Side-chain variants of an antibody Fv against an Actinomycetes anti-sigma factor

The surface covered by the binder on this Actinomycetes anti-sigma factor consisted mainly of strands and adjoining loops, with acidic residues lying beside small hydrophobic ones. The binder was an antibody Fv. All structures were computed, and every binding outcome was derived from those models rather than measured.

Target sequence: MLATAAAAFAVGWLVRPTPPPPPLESVAVQVSDPDISATADVVPHTWGVEVKLSGSGFTAGEVYRVAVLEEDGDAAPAGAFLGTGPAELDCNLNSPVLRTDAEGFVVVDASGAVVLSSEF

Starting Fv: VH: QVQLVQSGAEVKKPGSSVKVSCKASGYNITLFKDSWVRQAPGQGLEYLGIIDVEYPIVNYNEKFKGRVTITADKSTSTAYMELSSLRSEDTAVYYCARQRKRKYKGDHYFDVWGQGTMVTVSS VL: DVVMTQSPLSLPVTLGQPASISCRSSQSLVGSKGNNMLYWFQQRPGQSPRRLIYKASNRDSGVPDRFSGSGSGTDFTLKISRVEAEDVGVYYCMQNLHLEYTFGQGTKLEIK

A model of the two together, with the target as the first chain:
Amino acid sequence: MLATAAAAFAVGWLVRPTPPPPPLESVAVQVSDPDISATADVVPHTWGVEVKLSGSGFTAGEVYRVAVLEEDGDAAPAGAFLGTGPAELDCNLNSPVLRTDAEGFVVVDASGAVVLSSEF
Amino acid sequence: QVQLVQSGAEVKKPGSSVKVSCKASGYNITLFKDSWVRQAPGQGLEYLGIIDVEYPIVNYNEKFKGRVTITADKSTSTAYMELSSLRSEDTAVYYCARQRKRKYKGDHYFDVWGQGTMVTVSS
Amino acid sequence: DVVMTQSPLSLPVTLGQPASISCRSSQSLVGSKGNNMLYWFQQRPGQSPRRLIYKASNRDSGVPDRFSGSGSGTDFTLKISRVEAEDVGVYYCMQNLHLEYTFGQGTKLEIK
């Protein structure tokens, strides 16, 4: 009885379905700093586009800010992250800009200088 | 009345820096962007960069990598462009101009230009 | 890296005759809302640039109706229906869609 209940629980655990992956759109990334290596995907949501940023070479301990750009390069903040130096980082950044209104995104350093950009 | 008033002409030696100011009046600079363009004698217009004053966010022309710095002071409604490591090829008239943000109705793309600032780089 | 190419670079015109300036972009200038993000400027001798045409075809306030802009996508034209002496100067197109904004080389309009 005890062994039968444990086996049924274990089988239920092993066959549990995983959630489907989010819909992703790969976008090209241009870096201004040759030490930065990054890739990006975007996800359209009903509340705004999400930027999924992966990369390395962001100066350790430096705060970077992300903004999603609309027509004419108008910016909407999408959050911030701390650089990890040579270590790989993965960030998901939300914005209030619908994918249909989004022209791209930028990552800026503490001075506001663009270190990475994407045009959709 | 909307206008952009720039600082006066400057004569500089090679290797030095210049900082040109652009004072805005008649509008809220945090609702616009301030762009910088130069023109060497007898030459065309060349984009240097742009600042969104609110955040700030600054985009630079890659040609000037590491030599140009654009800043703004909200309290004085003034934007600045600084160009370092000056060469004789940097002799030009430097202009500021404004560009619309999404929050401001109407078409204000490069509709107002400063009067220009002559910067002469000579040994 | 959007290259803006103007033609001609020098445009001598007889007073009262029409003038036409072409501007070609290396990439489409159509934004997400369907606007052509192409602008025309006039620079008279010794003056700052002045905006003439915004979004390819819209004449700015105070610009004479002899100036008109047309085109879409990558090919644009500025026309002056009847050139006057005050039209002497250099004309520039500019793209305002892509992050590093770029100008054409300029077209110098002169009276023959």

Residues were numbered sequentially along each chain. Each step was built on and compared with the reference, meaning the best design up to that point.

The first step combined heavy-chain K33S and R100F with light-chain N35D. Predicted engagement of the target waned sharply. In the starting Fv, heavy-chain Lys33 formed a salt bridge with target Asp74 and hydrogen-bonded to the backbone of Asp72 and Gly73, while heavy-chain Arg100 paired with target Asp72. Light-chain Asn35 only grazed target Glu71. The variant could not be placed reliably, but removing positive charges and adding a negative one probably suited this acidic stretch poorly.

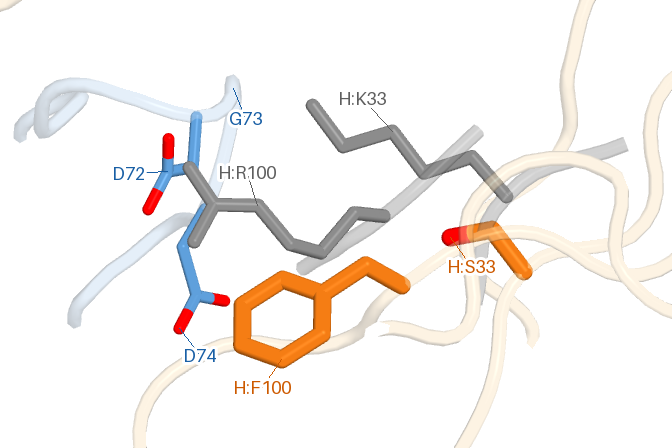
Heavy-chain K33S and R100F, with old side chains in gray, new ones in orange, and target Asp72, Gly73 and Asp74 in blue. The close-ups each come from a single predicted structure, whose polar contacts are dashed; some don't hold up in repeat predictions, and the text doesn't count them.

The second step paired heavy-chain I57M and R102Y. Predicted affinity diminished greatly versus the reference. Ile57 had rested against target Val108, and Arg102 had lain against target Asp74, hydrogen-bonding to it through its own backbone. No dependable model of the new complex emerged. Loss of either the branched hydrophobic side chain or the positive charge could have been responsible.

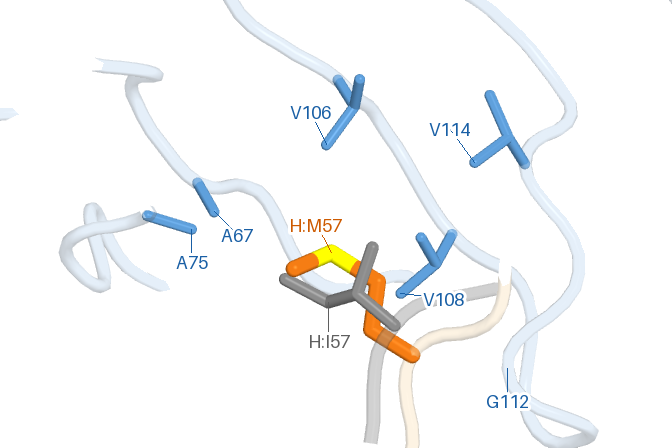
Heavy-chain I57M, shown with target Ala67, Val106, Val108 and Val114.

The third step introduced heavy-chain V58I with light-chain S32N and L97K. These swaps were predicted to favor complex formation strongly, and the variant became the reference. Light-chain Lys97 formed a salt bridge with target Glu103, which leucine had scarcely reached. Light-chain Asn32 traded a side-chain hydrogen bond to Glu103 for one to the backbone of target Ala102. Heavy-chain Ile58 kept valine's backbone pairing with target Gly112 and Val114. Elsewhere, light-chain Tyr39 gained a hydrogen bond to target Asp72, and light-chain Lys55 a salt bridge with target Glu71. Better charge pairing was a plausible cause, although no swap was isolated here.

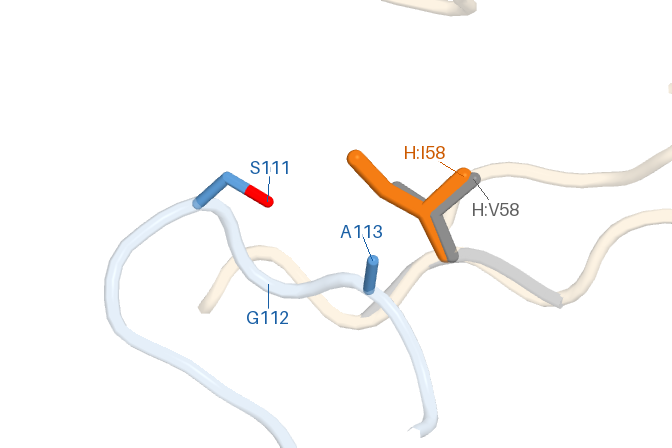
Heavy-chain V58I beside target Ser111, Gly112 and Ala113.

The fourth step restored serine with light-chain N32S. Modelled engagement persisted essentially unchanged, and the reference kept asparagine. Serine hydrogen-bonded to target Glu103 and the backbone of Asp101, whereas asparagine had reached the backbone of Ala102. Either small polar residue appeared adequate, suggesting that the preceding gain owed more to one or both of the other swaps.

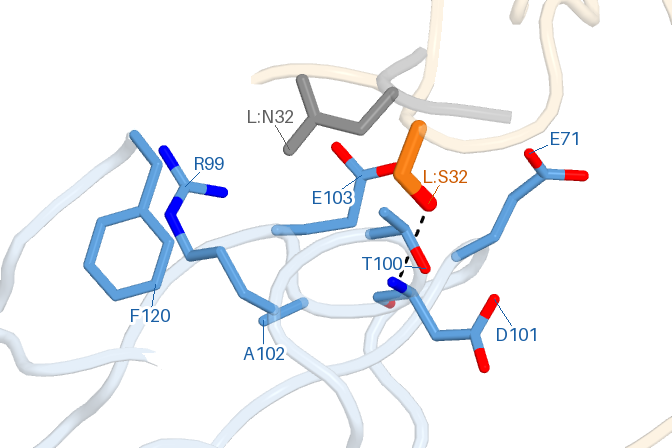
Light-chain N32S with target Asp101, Ala102 and Glu103.

In the fifth step, light-chain M37R, predicted affinity was retained at about the reference level. Methionine had lain against target Glu71 and Asp72. Arginine added salt bridges to Asp72 and Glu103, but light-chain Asn32 lost its hold on Glu103, which may have offset them. Methionine stayed.

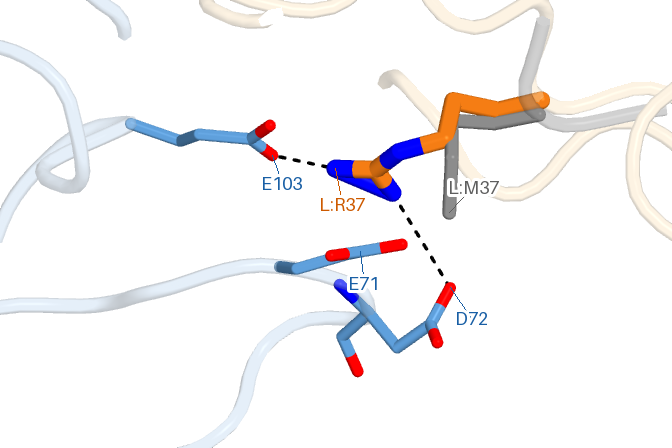
Light-chain M37R with target Glu71, Asp72 and Glu103.

The sixth step combined heavy-chain K33N with light-chain N32R and N35H. The set was expected to disfavor complex formation severely. Heavy-chain Asn33 kept neither of lysine's bonds to target Asp72 and Asp74. Light-chain Arg32 reached target Phe120 but brought its charge close to target Arg99, and light-chain His35 touched target Glu71 without asparagine's hydrogen bond. Light-chain Tyr39 and Asn96 also lost hydrogen bonds to target Asp72. Both repulsion and a thinner polar network may have contributed.

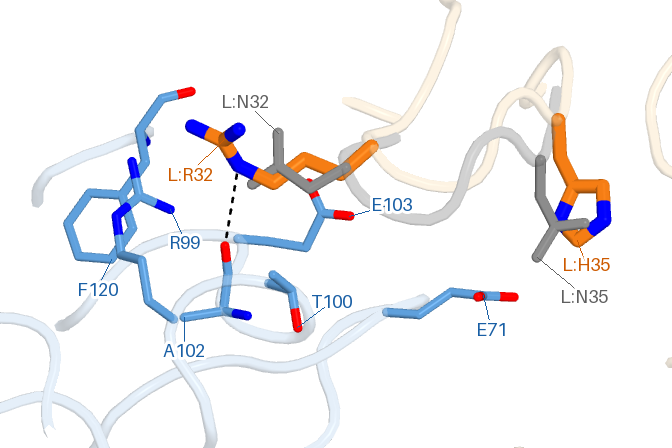
Light-chain N32R and N35H with target Glu71, Arg99, Glu103 and Phe120.

The seventh step made heavy-chain P56N and R102K. Predicted engagement intensified, and both swaps entered the reference. Asn56 preserved proline's backbone hydrogen bond to target Arg65 and added a bond to the backbone of target Ser111. Neighbouring heavy-chain Tyr55 also gained a backbone bond to Arg65. Lys102 reproduced arginine's salt bridge with target Glu70 and its backbone bond to Asp74. The new contacts clustered around position 56, but the two swaps were not tested apart.

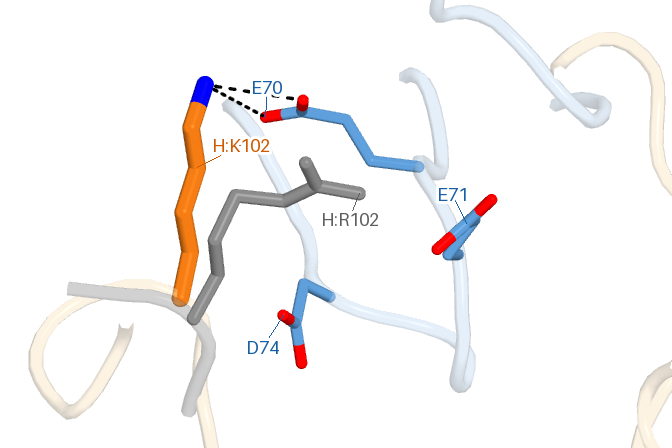
Heavy-chain R102K with target Glu70, Glu71 and Asp74.

With light-chain Y39H, the eighth step, computed affinity remained near that of the reference. Histidine lost tyrosine's hydrogen bond to target Asp72, and light-chain Lys55 and Asn96 lost their bonds to it as well. Heavy-chain Tyr109 gained one, perhaps in partial compensation. The swap was not carried forward.

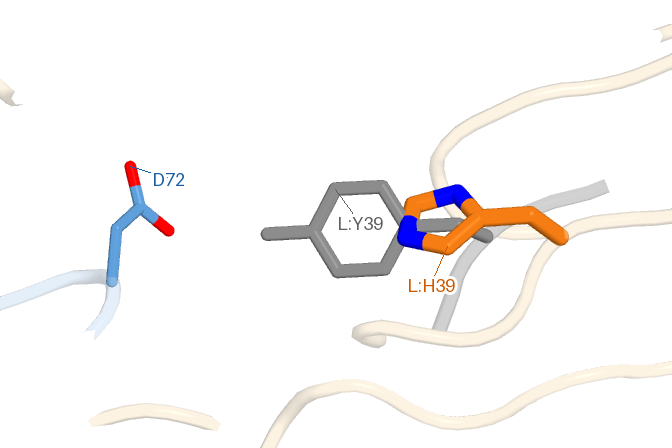
Light-chain Y39H with target Asp72.

The ninth step joined heavy-chain I57M and R100H to light-chain K33Y. Together they were predicted to disfavor complex formation heavily. In the reference, light-chain Lys33 formed a salt bridge with target Asp101, heavy-chain Ile57 met target Val108, and heavy-chain Arg100 only skimmed target Asp72 and Asp74. The variant's position on the target was uncertain. I57M had now appeared in two large losses, but each also removed positive charge, so its own effect was unresolved.

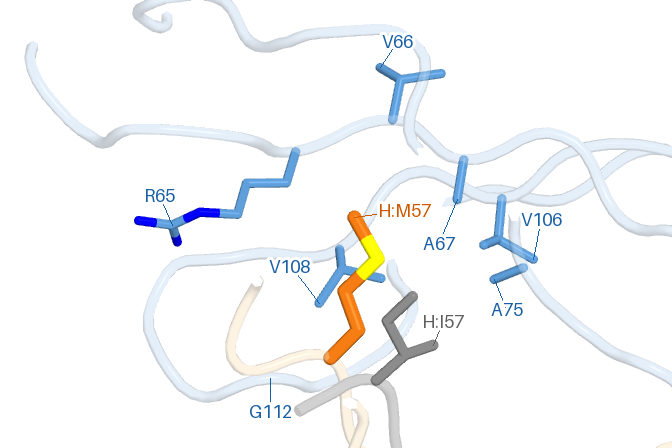
Heavy-chain I57M with target Arg65, Ala67, Val106 and Val108.

The tenth step was light-chain L99I. Predicted engagement was much as before. Isoleucine kept the backbone hydrogen bond to target Glu119 and added packing against Leu69 and Glu119. The extra contact brought no evident benefit, and leucine remained.

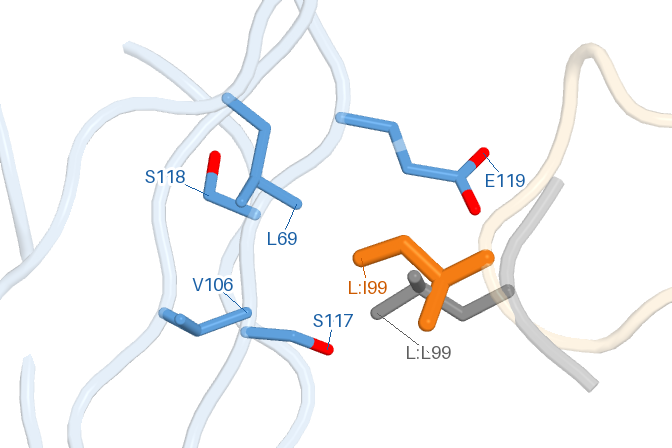
Light-chain L99I with target Leu69, Val106 and Glu119.

The eleventh step paired heavy-chain D52E with light-chain K55T. Modelled affinity fell far below that of the reference. Light-chain Lys55 had formed salt bridges with target Glu71 and Asp72, whereas threonine made no lasting contact. Heavy-chain residue 52 stayed marginal to the interface, and the Fv bound in a different pose. The lost charge pairs offered the simplest explanation, although the longer glutamate could also have mattered.

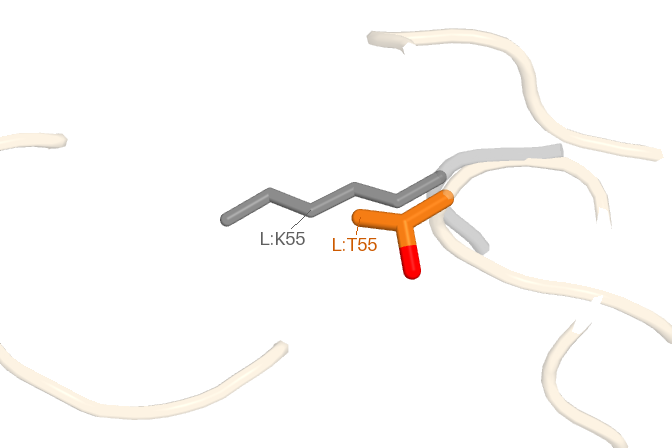
Light-chain K55T, with the old binder laid onto the new pose and no target residue near enough to draw.

The twelfth step, heavy-chain N56R, was predicted to leave complex formation about the same. Arginine kept the backbone bond to target Arg65, hydrogen-bonded to the backbone of target Ala110 and leaned on Ser111. Its charge sat close to Arg65, possibly cancelling any benefit. The reference kept asparagine.

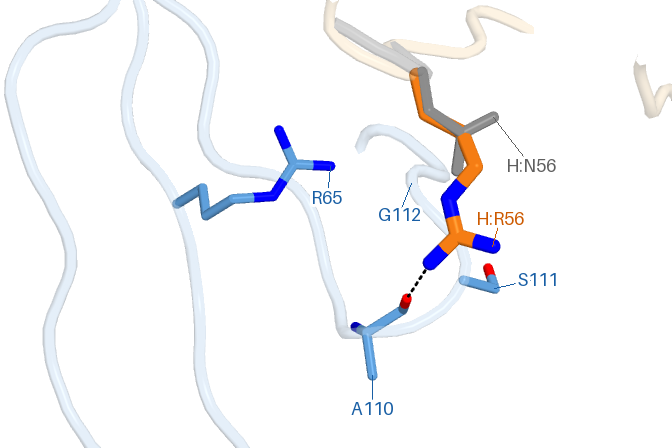
Heavy-chain N56R with target Arg65, Ala110 and Ser111.

The thirteenth step combined heavy-chain K33Y and I57T with light-chain N35R. Computed engagement waned steeply. The swaps replaced the lysine paired with target Asp74, the isoleucine against target Val108 and the asparagine bonded to target Glu71. No trustworthy arrangement of the complex was obtained, and the loss could not be apportioned among them.

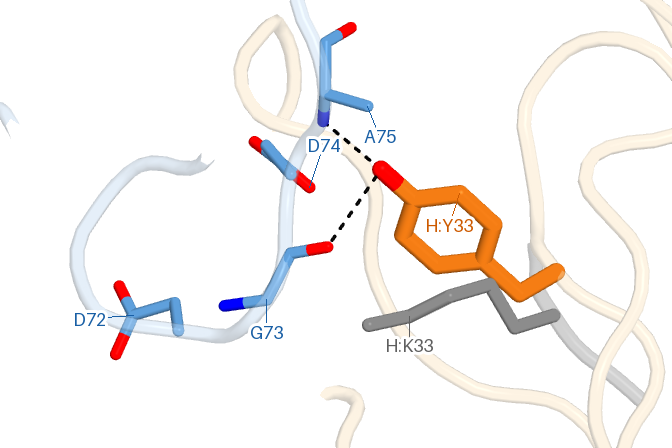
Heavy-chain K33Y with target Asp72, Gly73, Asp74 and Ala75.

In the fourteenth step, heavy-chain D107G, predicted affinity improved over the reference, and the swap was kept. Neither residue touched the target consistently, and the only new contact linked light-chain Asn32 to the backbone of target Phe120. Direct contacts therefore did not explain the gain. Reduced repulsion from the acidic target, or a more flexible loop, might have done so.

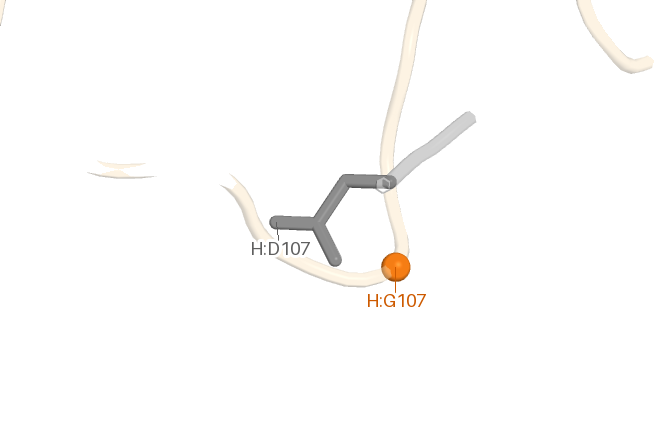
Heavy-chain D107G, with no target residue near enough to draw.

This variant was the best overall, with predicted binding far above that of the start. It carried heavy-chain P56N, V58I, R102K and D107G, and light-chain S32N and L97K.

Final Fv: VH: QVQLVQSGAEVKKPGSSVKVSCKASGYNITLFKDSWVRQAPGQGLEYLGIIDVEYNIINYNEKFKGRVTITADKSTSTAYMELSSLRSEDTAVYYCARQRKKKYKGGHYFDVWGQGTMVTVSS VL: DVVMTQSPLSLPVTLGQPASISCRSSQSLVGNKGNNMLYWFQQRPGQSPRRLIYKASNRDSGVPDRFSGSGSGTDFTLKISRVEAEDVGVYYCMQNKHLEYTFGQGTKLEIK

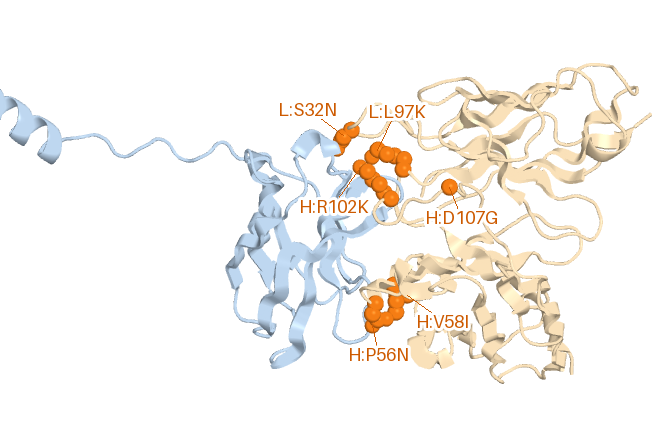
The final complex, with the target in pale blue, the binder in pale orange, and side chains differing from the start as orange spheres.

Overall, the predictions favored positive charges and hydrogen-bond donors facing the target's acids. Lysines at heavy-chain 33 and 102 and light-chain 55 met the stretch from target Glu70 to Asp74, supported by light-chain Asn35 and Asn96. Light-chain Lys97 paired with target Glu103, and light-chain Lys33 lay against target Asp101. Alongside, the preferred designs placed branched, hydrophobic heavy-chain Ile57 on target Val108 and paired the backbone of heavy-chain 58 with target Gly112 and Val114. They had polar residues at heavy-chain 56 and light-chain 32, and glycine rather than aspartate at heavy-chain 107. Light-chain 37, 39 and 99 each tolerated the swap tried, and added contacts alone did not ensure a gain. The predictions argued chiefly against stripping positive charge from the interface: every large loss did so, although always as part of a multiple swap.